How can a small helical protein grip a surface where a tryptophan ring and aliphatic side chains mingle with positive charges and the polar backbone of loops? That is the problem at this site on the methylated-DNA-[protein]-cysteine S-methyltransferase DNA binding domain-containing protein from the Terrabacteria group. All structures and binding effects here are computed, and none has been tested by experiment.

Target sequence: MDLIGGQRQGRESRIPGIIERIRSIPRGCVQTYGGIDPEAPRLVGRVLATTHLGLPWHRVVRADGTIPKGVVQRRLLAKEGVPMHGDRVDLDRARAQDPRRPRQTPTHA

Starting minibinder, 63 residues: SKEEREIREALRQLVRMYRAENYPPGEKLSKEQWERIYRSIVRTMDLSEKEKRILKEVIKELQ

Co-folded model of the target and the binder:
């Protein structure tokens, strides 16, 4: 019908799944916005910005490991023992999928 | 400033997280319970004086 109405309705059906995937990130691990929802990473960000649910928002980072909420988020991740590489999360080791064999993220250079 | 806004947003979410871990959703918390949340965050984080001021403002907003 109306592209605005249809987009809004379809995106809201994704929110419960987004919430559950964020809740499921273990302490000491992270996930990226695209890892939470590859089809709607901006919606993941909006859920985190507007929710009152007390989700572990600090465990969601950018695809390059940068931390969107600055020093406070970094302090929280450090207290949980999340592997870091400088100012970035070491996604190869910290990602919540299969950490049993973490490898160094390709350095970049 | 944009940096201050990022800090405020992070502290707001941190308060919500501490509240959700310790108290039922939807209940009005007492002034003492909100002070406990403040003290818990300050004790576990290394906040600057500016960040502590923002945290107090955030807690007031969420009451």
């Amino acid at each position: 019908m109306d592209l605005i109405g249809g987009q809004r309705q379809g995106r809201e059906s994704r929110i419960p799944g987004i919430i559950e995937r964020i809740r499921s990130i273990p302490r000491g691990c992270v996930q990226t916005y695209g890892g939470i929802d590859p089809e709607a990473p901006r919606l993941v960000g909006r859920v985190l910005a507007t929710t009152h649910l007390g989700l572990p928002w600090h465990r969601v980072v950018r695809a390059d490991g940068t931390i969107p909420k600055g020093v406070v988020q970094r302090r929280l991740l450090a207290k949980e023992g999340v592997p870091m590489h400088g100012d970035r999360v070491d996604l190869d080791r910290a990602r919540a999928q299969d950490p049993r064999r973490p490898r160094q993220t390709p350095t970049h250079a | 400033s944009k940096e201050e806004r990022e800090i405020r947003e992070a502290l707001r979410q941190l308060v919500r997280m501490y509240r959700a871990e310790n108290y039922p959703p939807g209940e009005k918390l007492s002034k003492e319970q909100w002070e406990r949340i403040y003290r818990s965050i300050v004790r576990t984080m290394d906040l600057s004086e500016k960040e502590k001021r923002i945290l107090k403002e955030v807690i007031k907003e969420l009451q």

Each trial changes the binder and is compared with the reference, the best design so far. Residues belong to the binder unless marked as the target's.

## Trial 1: position 10

What does A10G do in the first helix? It brings a predicted gain and becomes the reference. The starting design has no reliable placement, whereas G10 sits lightly against target W57, K69 and V72. Removing the methyl group may let the helix approach more closely.

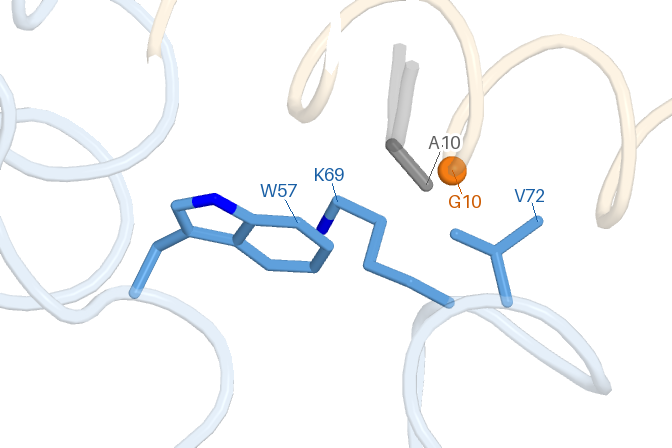
A10G beside target W57, K69 and V72, with the old side chain in gray, the new in orange and target residues in blue. Only one of the repeated predictions is pictured each time, with dashes for its possible hydrogen bonds; the text follows the consensus of the predictions, so the two can differ.

## Trial 2: position 13

How does Q13M fare? It is predicted to bind better and is kept. Glutamine hydrogen-bonds to the backbone of target L48 and leans on target W57 and K69. Methionine rests on W57, with a hydrogen bond from its own backbone to that residue. A long nonpolar side chain plausibly suits the indole ring.

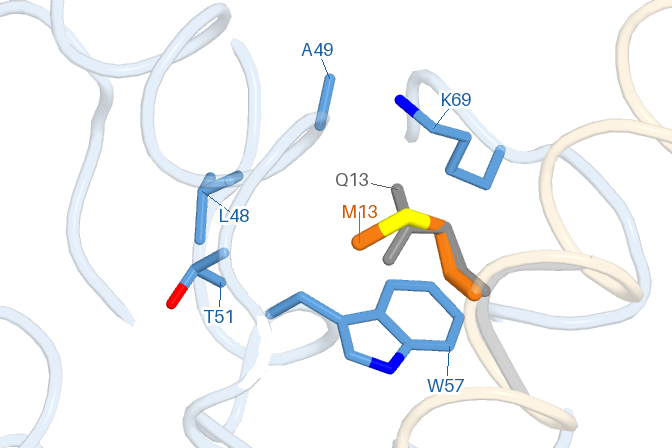
Q13M with target L48, W57 and K69.

## Trial 3: isoleucine at 10

What follows from G10I? A large predicted loss, so glycine stays. Its light contact with target W57, K69 and V72 gives way to a binder that cannot be placed with confidence, suggesting too little room for a branched side chain.

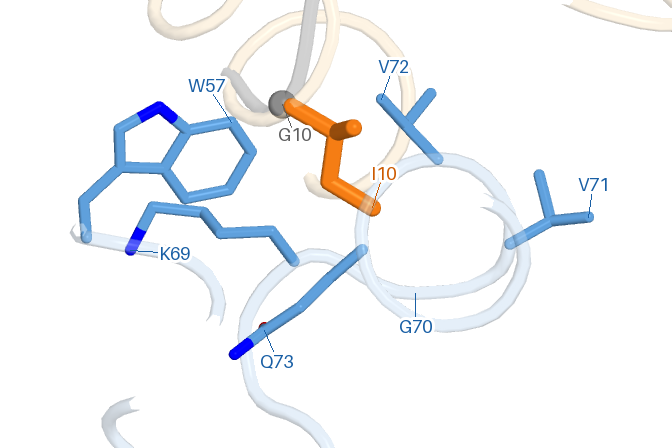
G10I laid onto the reference pose, near target W57, K69 and V72.

## Trial 4: positions 6, 9 and 14

What if E6I, E9D and L14F come together? The calculation strongly disfavors them. In the reference, E6 skims target residues 68 to 70, E9 meets target K69 and L14 meets target L76. The variant has no dependable pose, and no single change can be blamed.

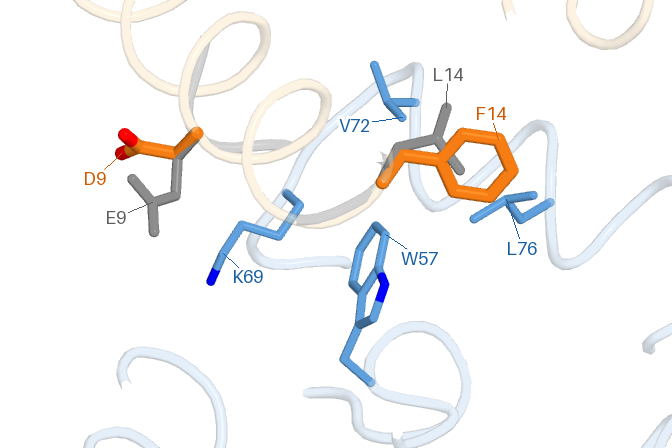
L14F and E9D laid onto the reference pose, near target K69 and L76.

## Trial 5: positions 6, 9 and 17

And E6Q, E9G and M17Q? They come out ahead in the prediction and carry forward. Q6 settles against target G70, G9 keeps only faint contact with target K69, and Q17 adds a hydrogen bond to target W57 while preserving methionine's packing there. That bond may help, though its effect is not isolated.

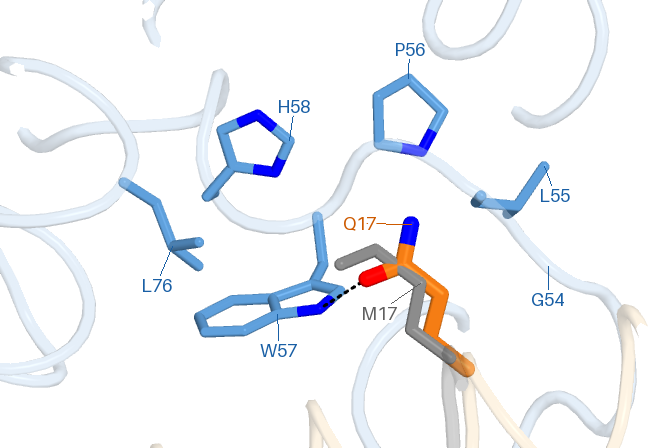
M17Q with target G54, L55 and W57.

## Trial 6: position 11

Does L11Y make a difference? It is predicted to diminish binding and is dropped. Leucine and tyrosine both lie against target V72, so the contacts leave the loss unexplained.

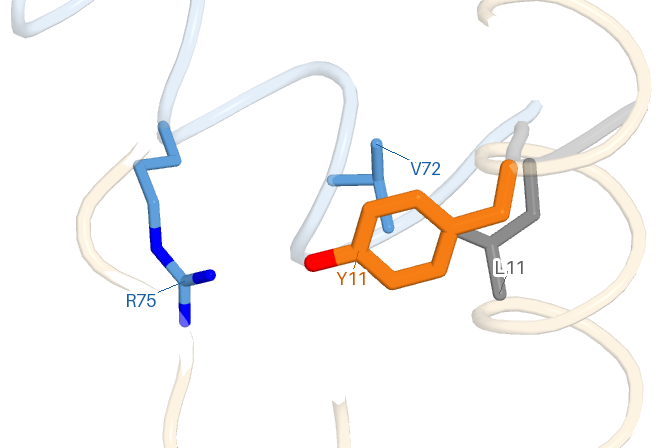
L11Y with target V72 and R75.

## Trial 7: tyrosine at 10

What does an aromatic ring do in G10Y? The design falls far behind in the prediction. Glycine's glancing contact with target W57, K69 and V72 is replaced by an uncertain placement. As with isoleucine, crowding is the likely cause.

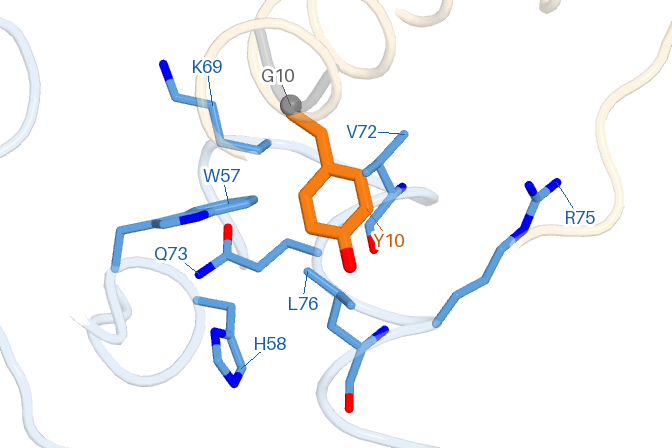
G10Y laid onto the reference pose, near target W57, K69 and V72.

## Trial 8: positions 11, 16 and 51

How do L11Y, R16F and E51Q combine? They are predicted to bind much worse. Y11 stays on target V72, but F16 trades arginine's hydrogen bond to the target A49 backbone for contact with target H52, and Q51 loses the salt bridge to target R75. Elsewhere, Q6 reaches target P68, and T44 loses its backbone hydrogen bond to target K79. L11Y alone costs less, so the lost polar links may add to the damage.

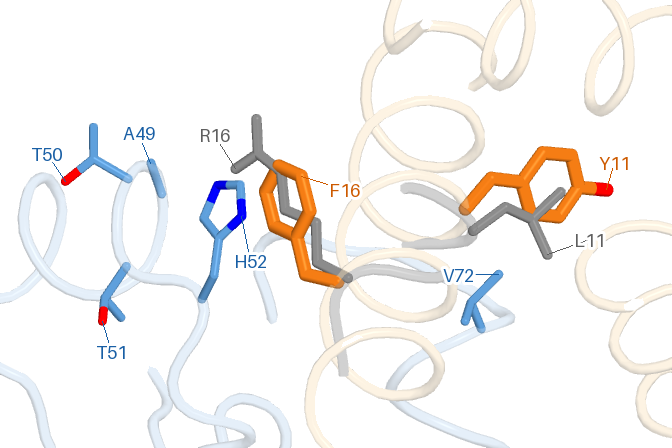
R16F and L11Y with target A49, H52 and V72.

## Trial 9: position 7

What happens when I7E introduces a charge? The calculation disfavors it. Isoleucine sits against target V71, while glutamate only grazes target V72. A carboxylate is probably a poor partner for these nonpolar valines.

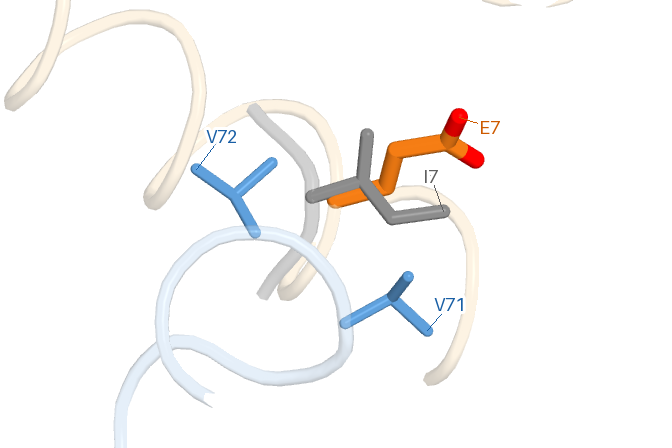
I7E with target V71 and V72.

## Trial 10: along the first helix

Where do Q6A, I7L, G9A and M13V lead? To a large predicted loss. A6 shifts from target G70 to K69, which A9 and V13 also press against, and V13 still meets target W57. L7 loosens the contact with target V71, and L14 leaves target L76. The helix may be sitting differently, but the cause is not isolated.

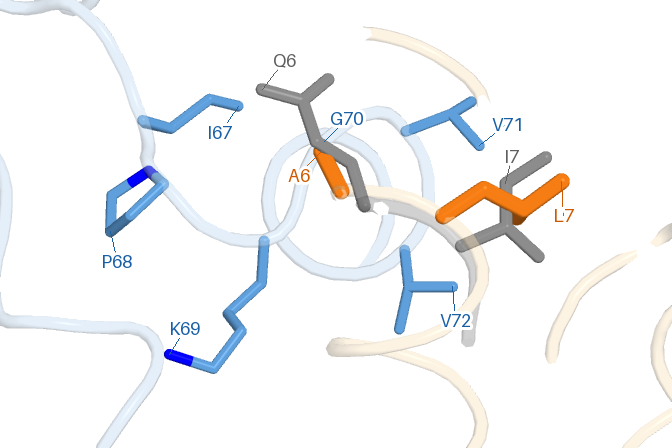
Q6A and I7L with target K69, G70 and V71.

## Trial 11: alanine at 13

What does shortening the side chain with M13A do? It comes out behind in the prediction. Alanine still touches target W57 and adds a hydrogen bond to it through the binder's backbone, but presumably covers less of the ring than methionine.

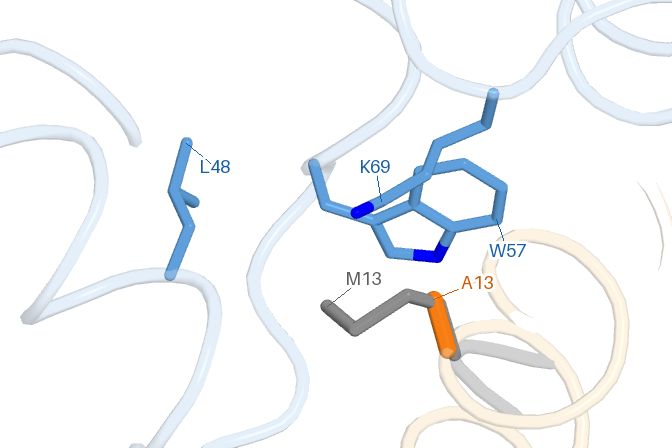
M13A with target L48, W57 and K69.

## Trial 12: across two helices

What comes of L14M, Q17N, E21N and T44E? The set is predicted to boost binding and becomes the reference. M14 spans target V72 and L76, where leucine meets only L76. N17 gives up the hydrogen bond to target W57 for one to the target L55 backbone, while lying against target G54 and W57. Position 21 still brushes target G54, and position 44 keeps its backbone bond to target K79. The new contacts point to positions 14 and 17, although neither is tested alone.

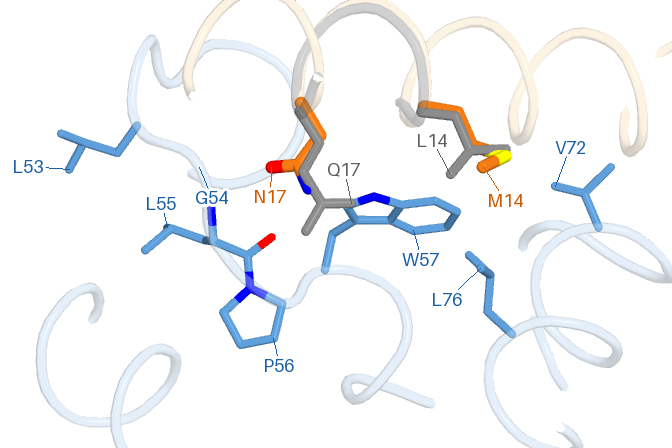
Q17N and L14M with target L55, W57, V72 and L76.

## Trial 13: position 31

Does reversing a charge with K31D matter? Predicted binding is essentially unchanged, and K31 stays. Neither side chain makes lasting contact with the target from this spot on the second helix.

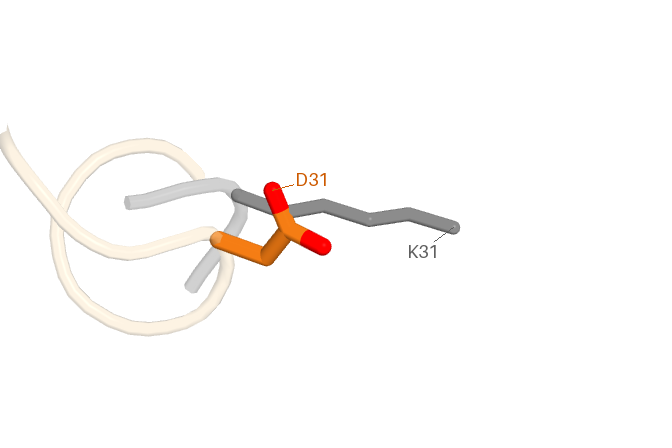
K31D, with no target residue near enough to draw.

## Trial 14: positions 10, 13 and 16

How do G10A, M13Q and R16K perform? They are heavily disfavored by the calculation. A10 presses on target W57, K69 and V72, Q13 regains its bond to the target L48 backbone, and K16 preserves the one to target A49. However, M14 and M45 lose target V72, and N17 loses target W57. Added contact near position 10 may hold other residues away, consistent with the first trial.

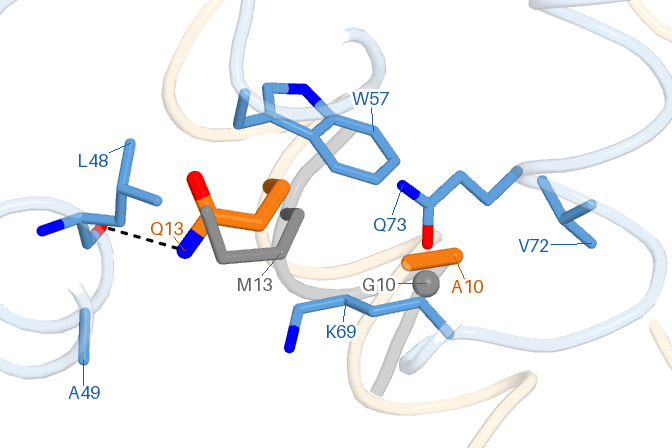
M13Q and G10A with target L48, W57, K69 and V72.

## Trial 15: position 45

What about M45L in the second helix? The prediction is about level, and methionine remains. M45 lies across target V72, R75 and L76, while leucine keeps L76 and bonds to R75 through its own backbone. M14 also moves from target V72 to W57, so the rearrangements may offset each other.

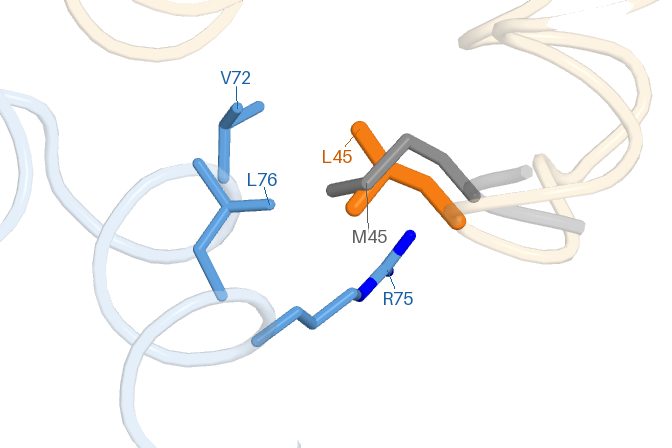
M45L with target V72, R75 and L76.

## Trial 16: positions 7, 13 and 51

What is the effect of I7V, M13L and E51L? They roughly tie with the reference in the prediction and are not kept. L13 holds target W57, V7 has only slight contacts around target V71, and L51 forfeits the salt bridge to target R75. N17 and A20 lose contact with target W57 and L53, respectively. New contacts from Q6 to target P68 and K69, and a backbone bond from M45 to R75, may compensate.

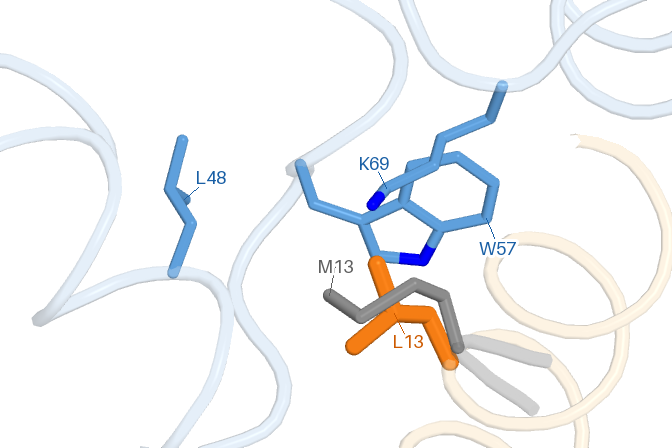
M13L with target L48, W57 and K69.

## Trial 17: first helix and a loop

How do Q6E, G10A, M14L and S48L compare? They give a large predicted loss. E6 adds target K69, A10 bears on target W57 and V72, L14 exchanges V72 for W57, and L48 just reaches target R75. Meanwhile, L11 and M45 come off V72, and N17 comes off W57. The resemblance to trial 14 casts suspicion on G10A without isolating it.

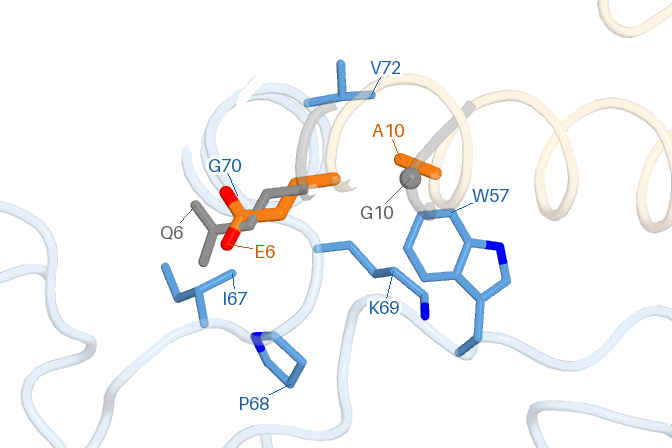
Q6E and G10A with target W57, K69, G70 and V72.

## What the target asks for

Which design leads overall? That of trial 12, which is predicted to bind far better than the start and has a confidently modeled interface. It carries E6Q, E9G, A10G, Q13M, L14M, M17N, E21N and T44E.

Final sequence: SKEERQIRGGLRMMVRNYRANNYPPGEKLSKEQWERIYRSIVREMDLSEKEKRILKEVIKELQ

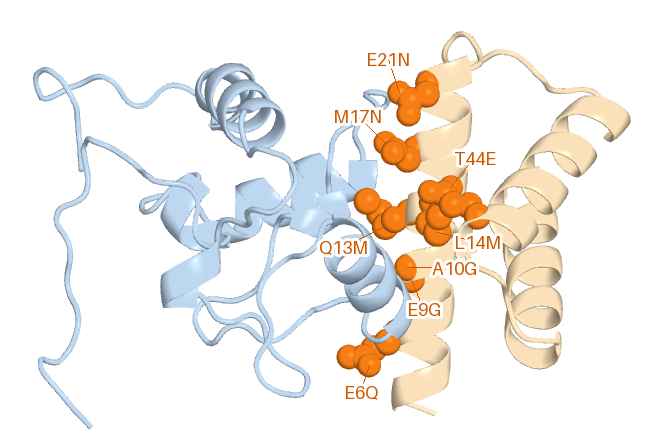
The final complex, with the target in pale blue, the binder in pale orange and side chains that differ from the start as orange spheres.

What do the predictions favor? A closely fitting first helix, with glycine at 10 and a sizable nonpolar side chain at 13 against target W57. Hydrophobic residues at 7, 11, 14 and 45 cover target V71, V72 and L76, while Q6, A20 and P25 rest on the target's loops. Hydrogen-bonding side chains at 16 and 17 engage the target backbone at A49 and L55. The backbone of E44 bonds to target K79, and E51 pairs with target R75, though one combination loses that bridge without a net predicted cost.

The predictions argue against a larger residue at 10, glutamate at 7, tyrosine at 11 and alanine at 13, and against combinations that pull the binder away from both target W57 and V72.